Our target was a DUF4625 domain-containing protein, with this sequence: MRKKLLLSTAFALTLFTFSCSSDNENIDTEYPVIDISGADAFPIQCSEITRGQKLIFKARFTDNAALGSYSLDIHHNFDHHTHSTEVSNCSTDANKQAVKPLLYLKSVNIPEGLKSYDAVQEIDIPVHIDPGDYHFLIKLTDKEGWQSLKGLSIKIK

We started from this minibinder: SDEALIATLKYLIENVPDGPAIVAKVVRENPDLSQKVYDAAMKAAHDNGLYDEEWALRAAFDAAQQQFLERRRQRRQRLLQQYGGRGRRRQ

A model of the two together, with the target as the first chain:
Amino acid sequence: MRKKLLLSTAFALTLFTFSCSSDNENIDTEYPVIDISGADAFPIQCSEITRGQKLIFKARFTDNAALGSYSLDIHHNFDHHTHSTEVSNCSTDANKQAVKPLLYLKSVNIPEGLKSYDAVQEIDIPVHIDPGDYHFLIKLTDKEGWQSLKGLSIKIK
Amino acid sequence: SDEALIATLKYLIENVPDGPAIVAKVVRENPDLSQKVYDAAMKAAHDNGLYDEEWALRAAFDAAQQQFLERRRQRRQRLLQQYGGRGRRRQ
């Protein structure tokens, strides 16, 4: 059960319109959703990929009004100094100094007017980069400026 | 243009002592820069082995972007209150 906190109560109201899903209600229904629960979604938390392989990013984005854009950011986390917005139970390598870490940055505009979009990006992972623990950050911004972030811990071997 | 700004930020990162810190300050003071500009600055630091500075630039960009987006959301919210949309979020 992951709903933890929010509940709080959040707002009682959100909860009901929640089941209706189409309304005129709350500002929090305006955040776009990054959905990696689908069977084909990749990466997910603690995913592993091997140098030289292609990482095929897949996720579903939805918004109650209109999507805007998304960006992907893969960068090293060899010193483990920052926690992402998600708690991670992944095993981590010992800390190390970066010598030739991967950086991948990509930004994509989503076609105008869409409330749902299946994102796919093919990312080549070079053979000669440092292996280790990396962050994979997904930022999703809707047309109105609400932004969701999903940070994943991944391992590149 | 974004291209001219990108070239300037790359020059600072690559050639000027404290250049990355100057760029971080520029980013914080100009929250409406495009993602393309921020990505180019982070890549320039990365390509020059300045990995701690890359991290600092990412943090500065993230903060600036949140500030910009929040201002945009607040403006829209005020307009909706003025012109009467139902579904308004709050008071």

Every structure and every change in binding described here was computed, and none was measured.

The first variant combined Y51Q and E54F, early in the binder's fourth helix, and ranked lower than the starting design, our initial reference. Y51 had rested against the target's loop residue P101. In a shifted pose, glutamine instead hydrogen-bonded to the backbone of target A98, while F54 touched target L103 as glutamate had. Losing a ring against proline may have been the cost, but the two mutations were not separated.

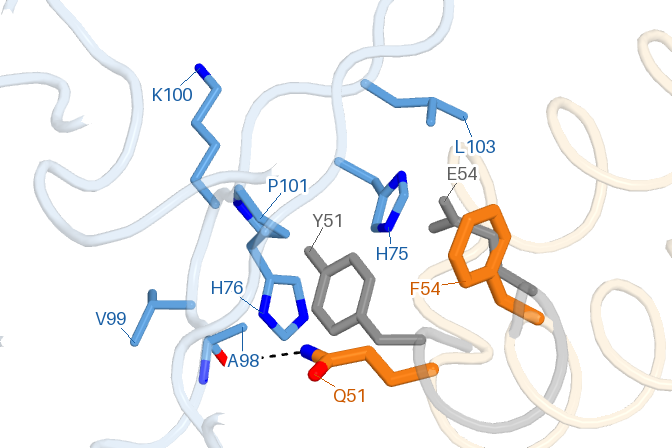
Y51Q and E54F near target A98, P101 and L103, with old side chains in gray, new ones in orange and target residues in blue. Dashes in these pictures mark polar contacts in a single prediction; the text counts only contacts that most of the models share.

Q66T in helix 4, together with G87Y in the tail, left predicted affinity about the same. The pose moved, but neither position held a steady contact with the target before or after.

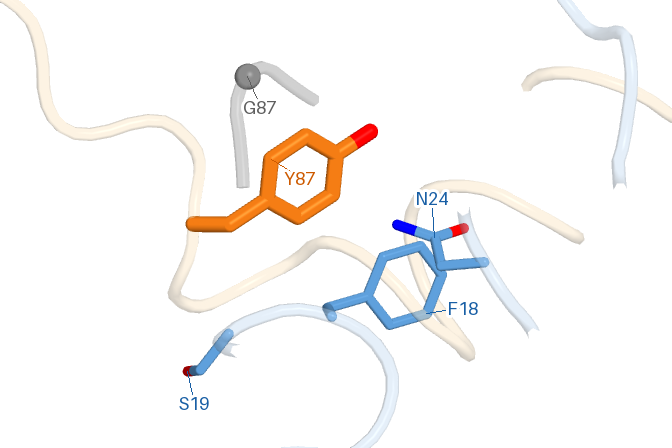
G87Y near target F18, S19 and N24, with the old binder laid onto the new pose.

Another tail mutation, R89W, made little difference to the ranking. Arginine had formed a salt bridge with target E30, whereas tryptophan found no lasting partner. That bridge was apparently dispensable.

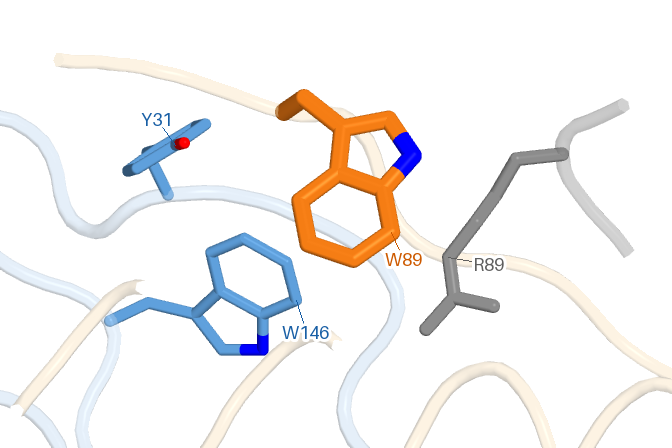
R89W near target Y31 and W146, with the old binder superimposed on the new pose.

H46R, in helix 3, was predicted to impair binding severely. The histidine had nestled against target P101 and L103 and hydrogen-bonded to the P101 backbone. With arginine, the model could no longer place the binder reliably. A long, charged side chain was probably a poor fit for this largely nonpolar patch.

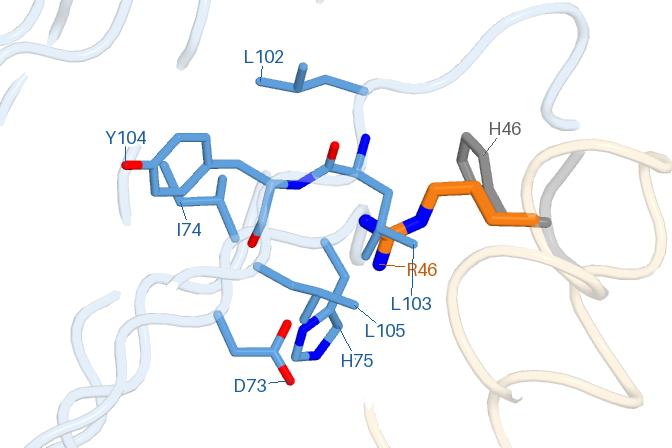
H46R laid onto the reference pose, near target L102, L103 and L105.

With Q35R in helix 3 and R58T and Q66M in helix 4, the binder ranked far lower, and its placement became uncertain. In the reference, R58 had formed a salt bridge with target D73 and leaned on target H75. Q35 had only grazed target S71 and S107, and Q66 had no regular partner. Perhaps threonine was too small to cover H75, or arginine fitted badly at 35; no single mutation could be blamed.

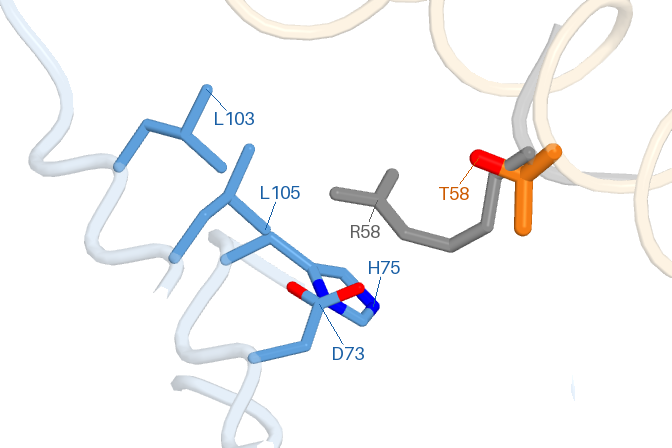
R58T laid onto the reference pose, near target D73 and H75.

Pairing E54K in helix 4 with R89I in the tail made the design much less likely to bind, by the model, and no dependable complex emerged. E54 had lain against target L103, and R89 had paired with target E30. Since R89W had already given up that bridge harmlessly, the charge reversal at 54 was the likelier cause, although it was not tested alone.

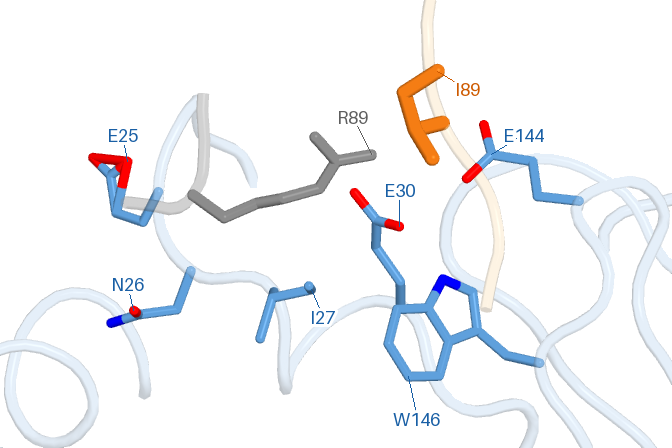
R89I laid onto the reference pose, near target E30, E144 and W146.

For Q65E with L69P, both in the middle of helix 4, predicted affinity was far lower. Both original residues had engaged target Q147, the glutamine by a hydrogen bond and the leucine by packing, and the variant had no convincing pose. Either mutation might explain this: glutamate lacks glutamine's hydrogen-bond donor, and proline tends to break a helix.

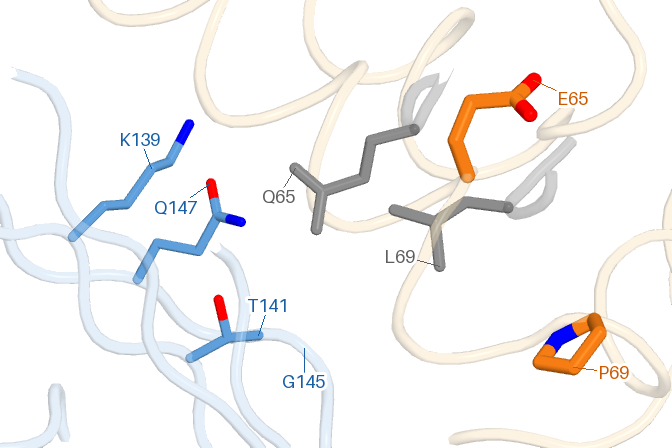
Q65E and L69P near target K139, T141 and Q147.

R72Q and R86G, farther along helix 4, were predicted to improve binding, and this variant became the reference. R72 had merely brushed target E144 and G145. Glutamine settled against target Y31 and W146 and hydrogen-bonded to the backbone of Q147, so a shorter, neutral amide seemed to suit that aromatic corner. As the pose shifted, binder Q35 and D62 gained hydrogen bonds to target K139 and H83, respectively, while binder E54 left target L103. Position 86 had no steady contact either way, which pointed toward Q72 without isolating its effect.

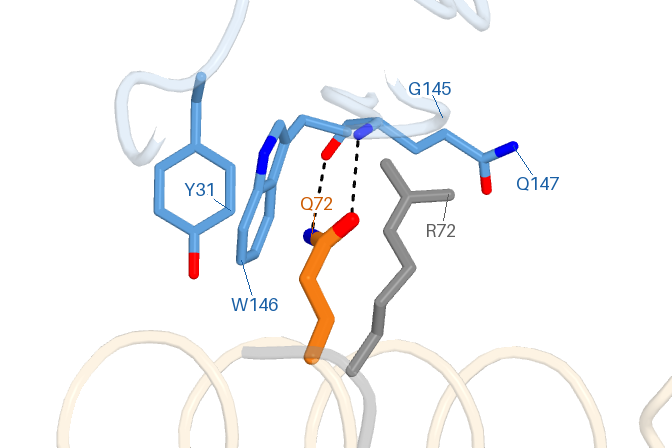
R72Q near target Y31, W146 and Q147, with the old binder laid onto the new pose.

R58H, in helix 4, ranked about level with this new reference and was not kept. Histidine lost the salt bridge to target D73 but still touched and hydrogen-bonded to target H75. A full positive charge therefore appeared unnecessary here.

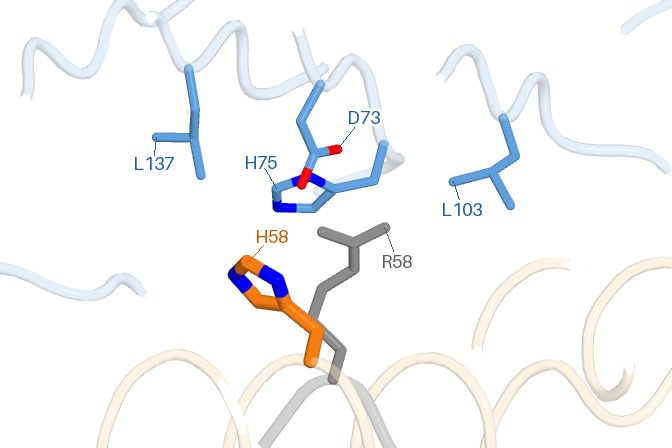
R58H near target D73 and H75.

The combination of M42L in helix 3 with W55H and R75F in helix 4 left predicted binding essentially unchanged, so the reference stood. Leucine, like methionine, only skimmed target L103 and L105. Position 55 exchanged packing against target H81 for a hydrogen bond to target D79, and phenylalanine lay on target W146 as arginine had. These looked like even trades, although opposing effects could have cancelled.

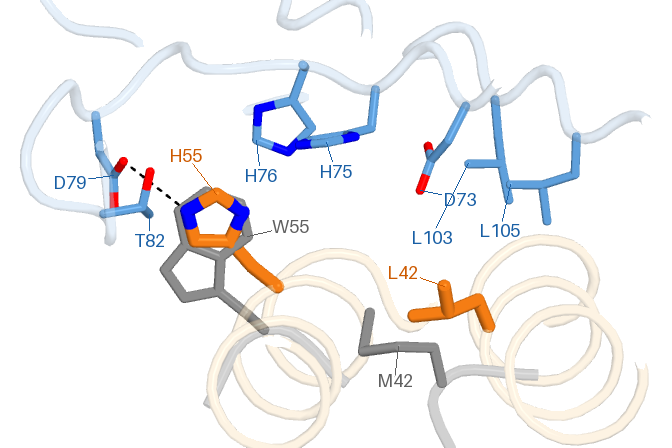
W55H and M42L near target H76, D79, L103 and L105.

When M42L came instead with K43E, its neighbor in helix 3, and W55M in helix 4, predicted affinity was higher, and all three were carried forward. Positions 42 and 43 went from glancing contacts to packing against L105 on a target strand. Position 55 moved from target H81 to H76, perhaps helped by methionine's flexibility. Better coverage of the nonpolar L105 was a plausible reason for the gain. M42L had also appeared in the preceding, neutral variant, so its companions seemed to matter.

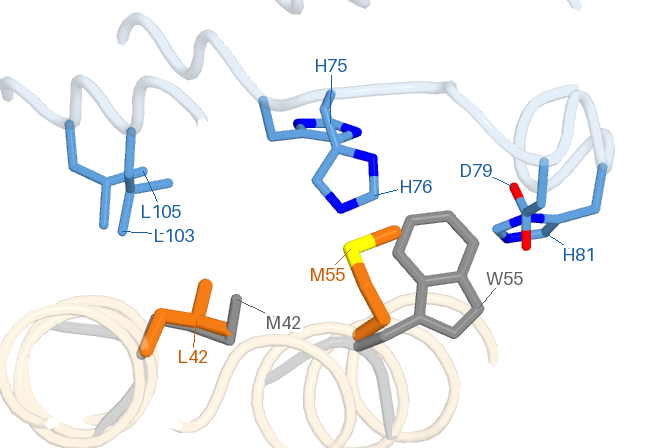
W55M and M42L near target H76, H81, L103 and L105.

A41L in helix 3, with R58Y and Y83F in helix 4, ranked about the same and was set aside. Position 41 stayed out of steady contact, and the ring at 83 met target I27 with or without its hydroxyl. Y58 replaced the salt bridge with a hydrogen bond to target D73, kept one to H75, and pressed against both residues and target L103. That broader contact brought no net predicted benefit in this combination.

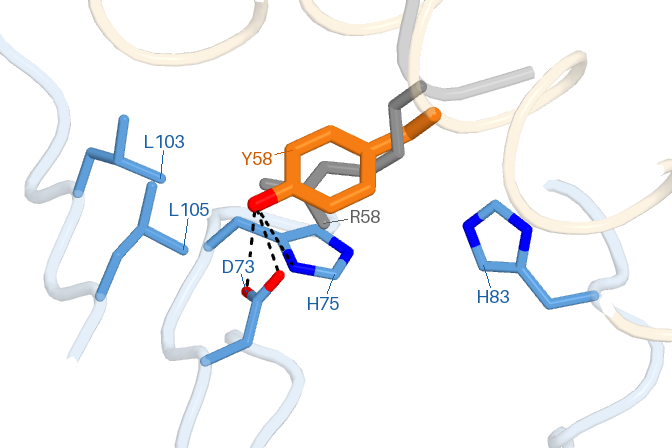
R58Y near target D73, H75 and L103.

R58I, on its own, ranked higher and entered the reference. Isoleucine gave up both the salt bridge to target D73 and the hydrogen bond to target H75, retaining only the packing against H75. The contacts alone did not explain the gain. Possibly a compact hydrocarbon covered the histidine ring without the cost of stripping water from a polar group, a cost that arginine, histidine and tyrosine would all pay. Threonine, tried earlier among other mutations, shared isoleucine's branching but was smaller and polar.

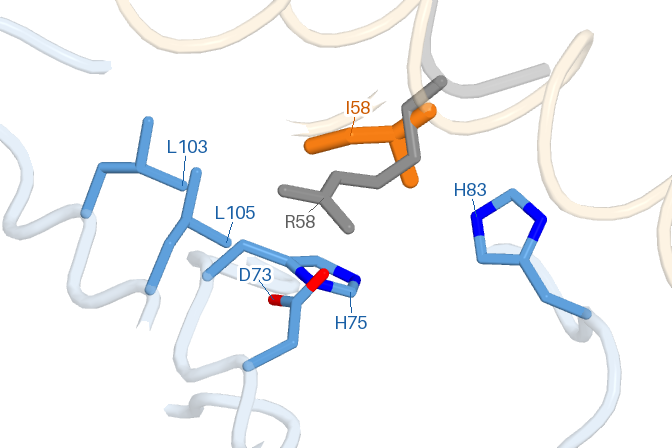
R58I near target D73, H75 and L103.

Q66T, now alone, had no appreciable effect on predicted affinity and was not retained. The pose shifted and a faint contact with target S84 disappeared, suggesting again that this helix 4 position contributed little.

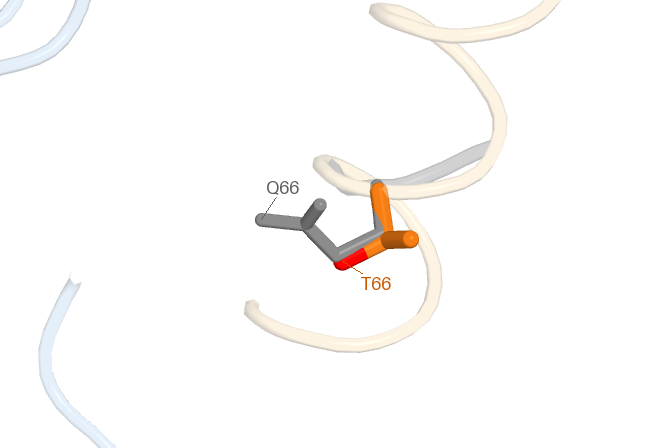
Q66T, with the old binder laid onto the new pose and no target residue close enough to draw.

Together, D39I and H46M in helix 3 and Q66S in helix 4 were predicted to impair binding greatly. I39 still touched target L105 and M46 still touched target L103, but methionine missed target P101. In the altered pose, binder Y51 also left P101, binder E43 left L105, and binder Q35 lost its hydrogen bond to target K139. S66 gave up only a marginal contact. The earlier H46R result cast suspicion on losing the histidine, though the other mutations could have contributed.

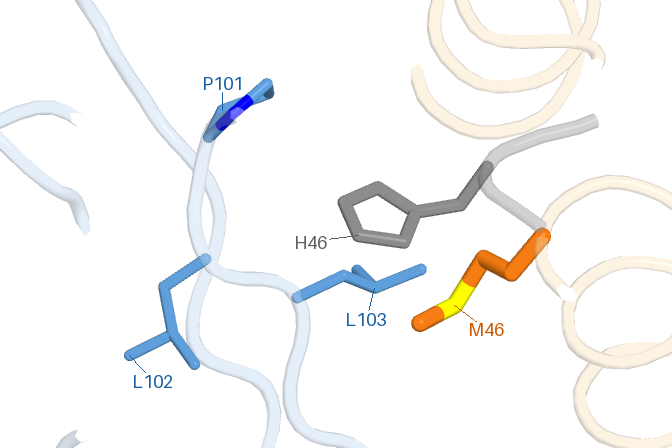
H46M near target P101, L102 and L103.

The single helix 3 mutation L42F made binding much less likely, by the model. Phenylalanine reached target L103 and L105 just as leucine had, but the binder shifted and its Q65 lost a hydrogen bond to target K139. Since methionine and leucine had both been accommodated, the rigid ring was probably too bulky, disturbing the fit elsewhere.

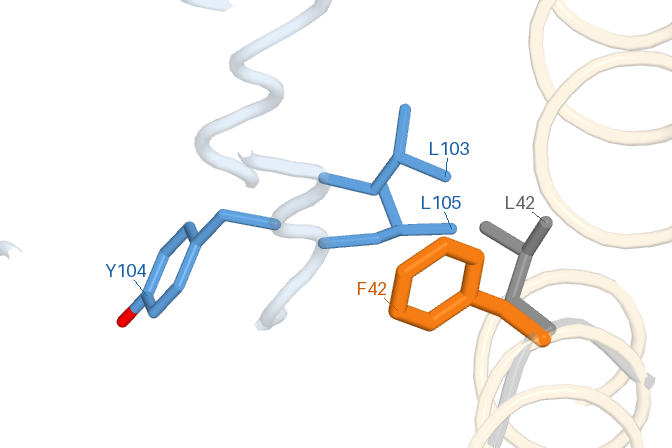
L42F near target L103, Y104 and L105, with the old binder laid onto the new pose.

With R76G, late in helix 4, the ranking hardly moved, and the reference kept its arginine. That residue had hydrogen-bonded to the backbone of target T29 and lain across T29, Y31 and W146, whereas glycine, in a shifted pose, scarcely reached W146. The contacts did not explain why so large a loss was tolerated.

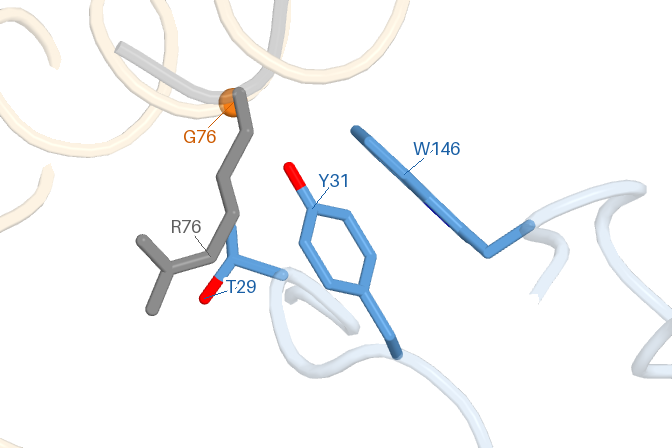
R76G near target T29, Y31 and W146.

The best design overall was thus the reference established by R58I, which carried M42L, K43E, W55M, R58I, R72Q and R86G. It ranked far higher than the start, and its interface was modelled with confidence.

This was its sequence: SDEALIATLKYLIENVPDGPAIVAKVVRENPDLSQKVYDAALEAAHDNGLYDEEMALIAAFDAAQQQFLERQRQRRQRLLQQYGGGGRRRQ

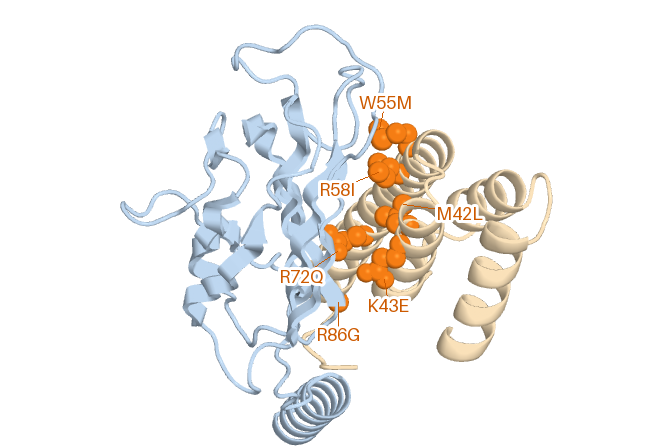
The whole final complex, with the target in pale blue, the binder in pale orange and side chains that differ from the start as orange spheres.

So what did this target want from a binder? On helix 3, the predictions favored histidine at 46 against target P101 and L103, and a moderately sized aliphatic residue at 42 against L103 and L105, with binder D39 and E43 also covering L105. On helix 4, they favored nonpolar isoleucine at 58 against target H75 and, within combined mutations, methionine at 55 against target H76 and glutamine at 72 against target Y31, W146 and Q147. The best design also kept Y51 on target P101 and Q65 hydrogen-bonded to target K139 and Q147. Binder positions 66 and 76 and the tail appeared more forgiving.

The predictions argued most directly against arginine at 46 and phenylalanine at 42. With less certainty, because each came with other mutations, they also disfavored methionine at 46, loss of the ring at 51, lysine at 54, threonine at 58, glutamate at 65 and proline in the middle of helix 4.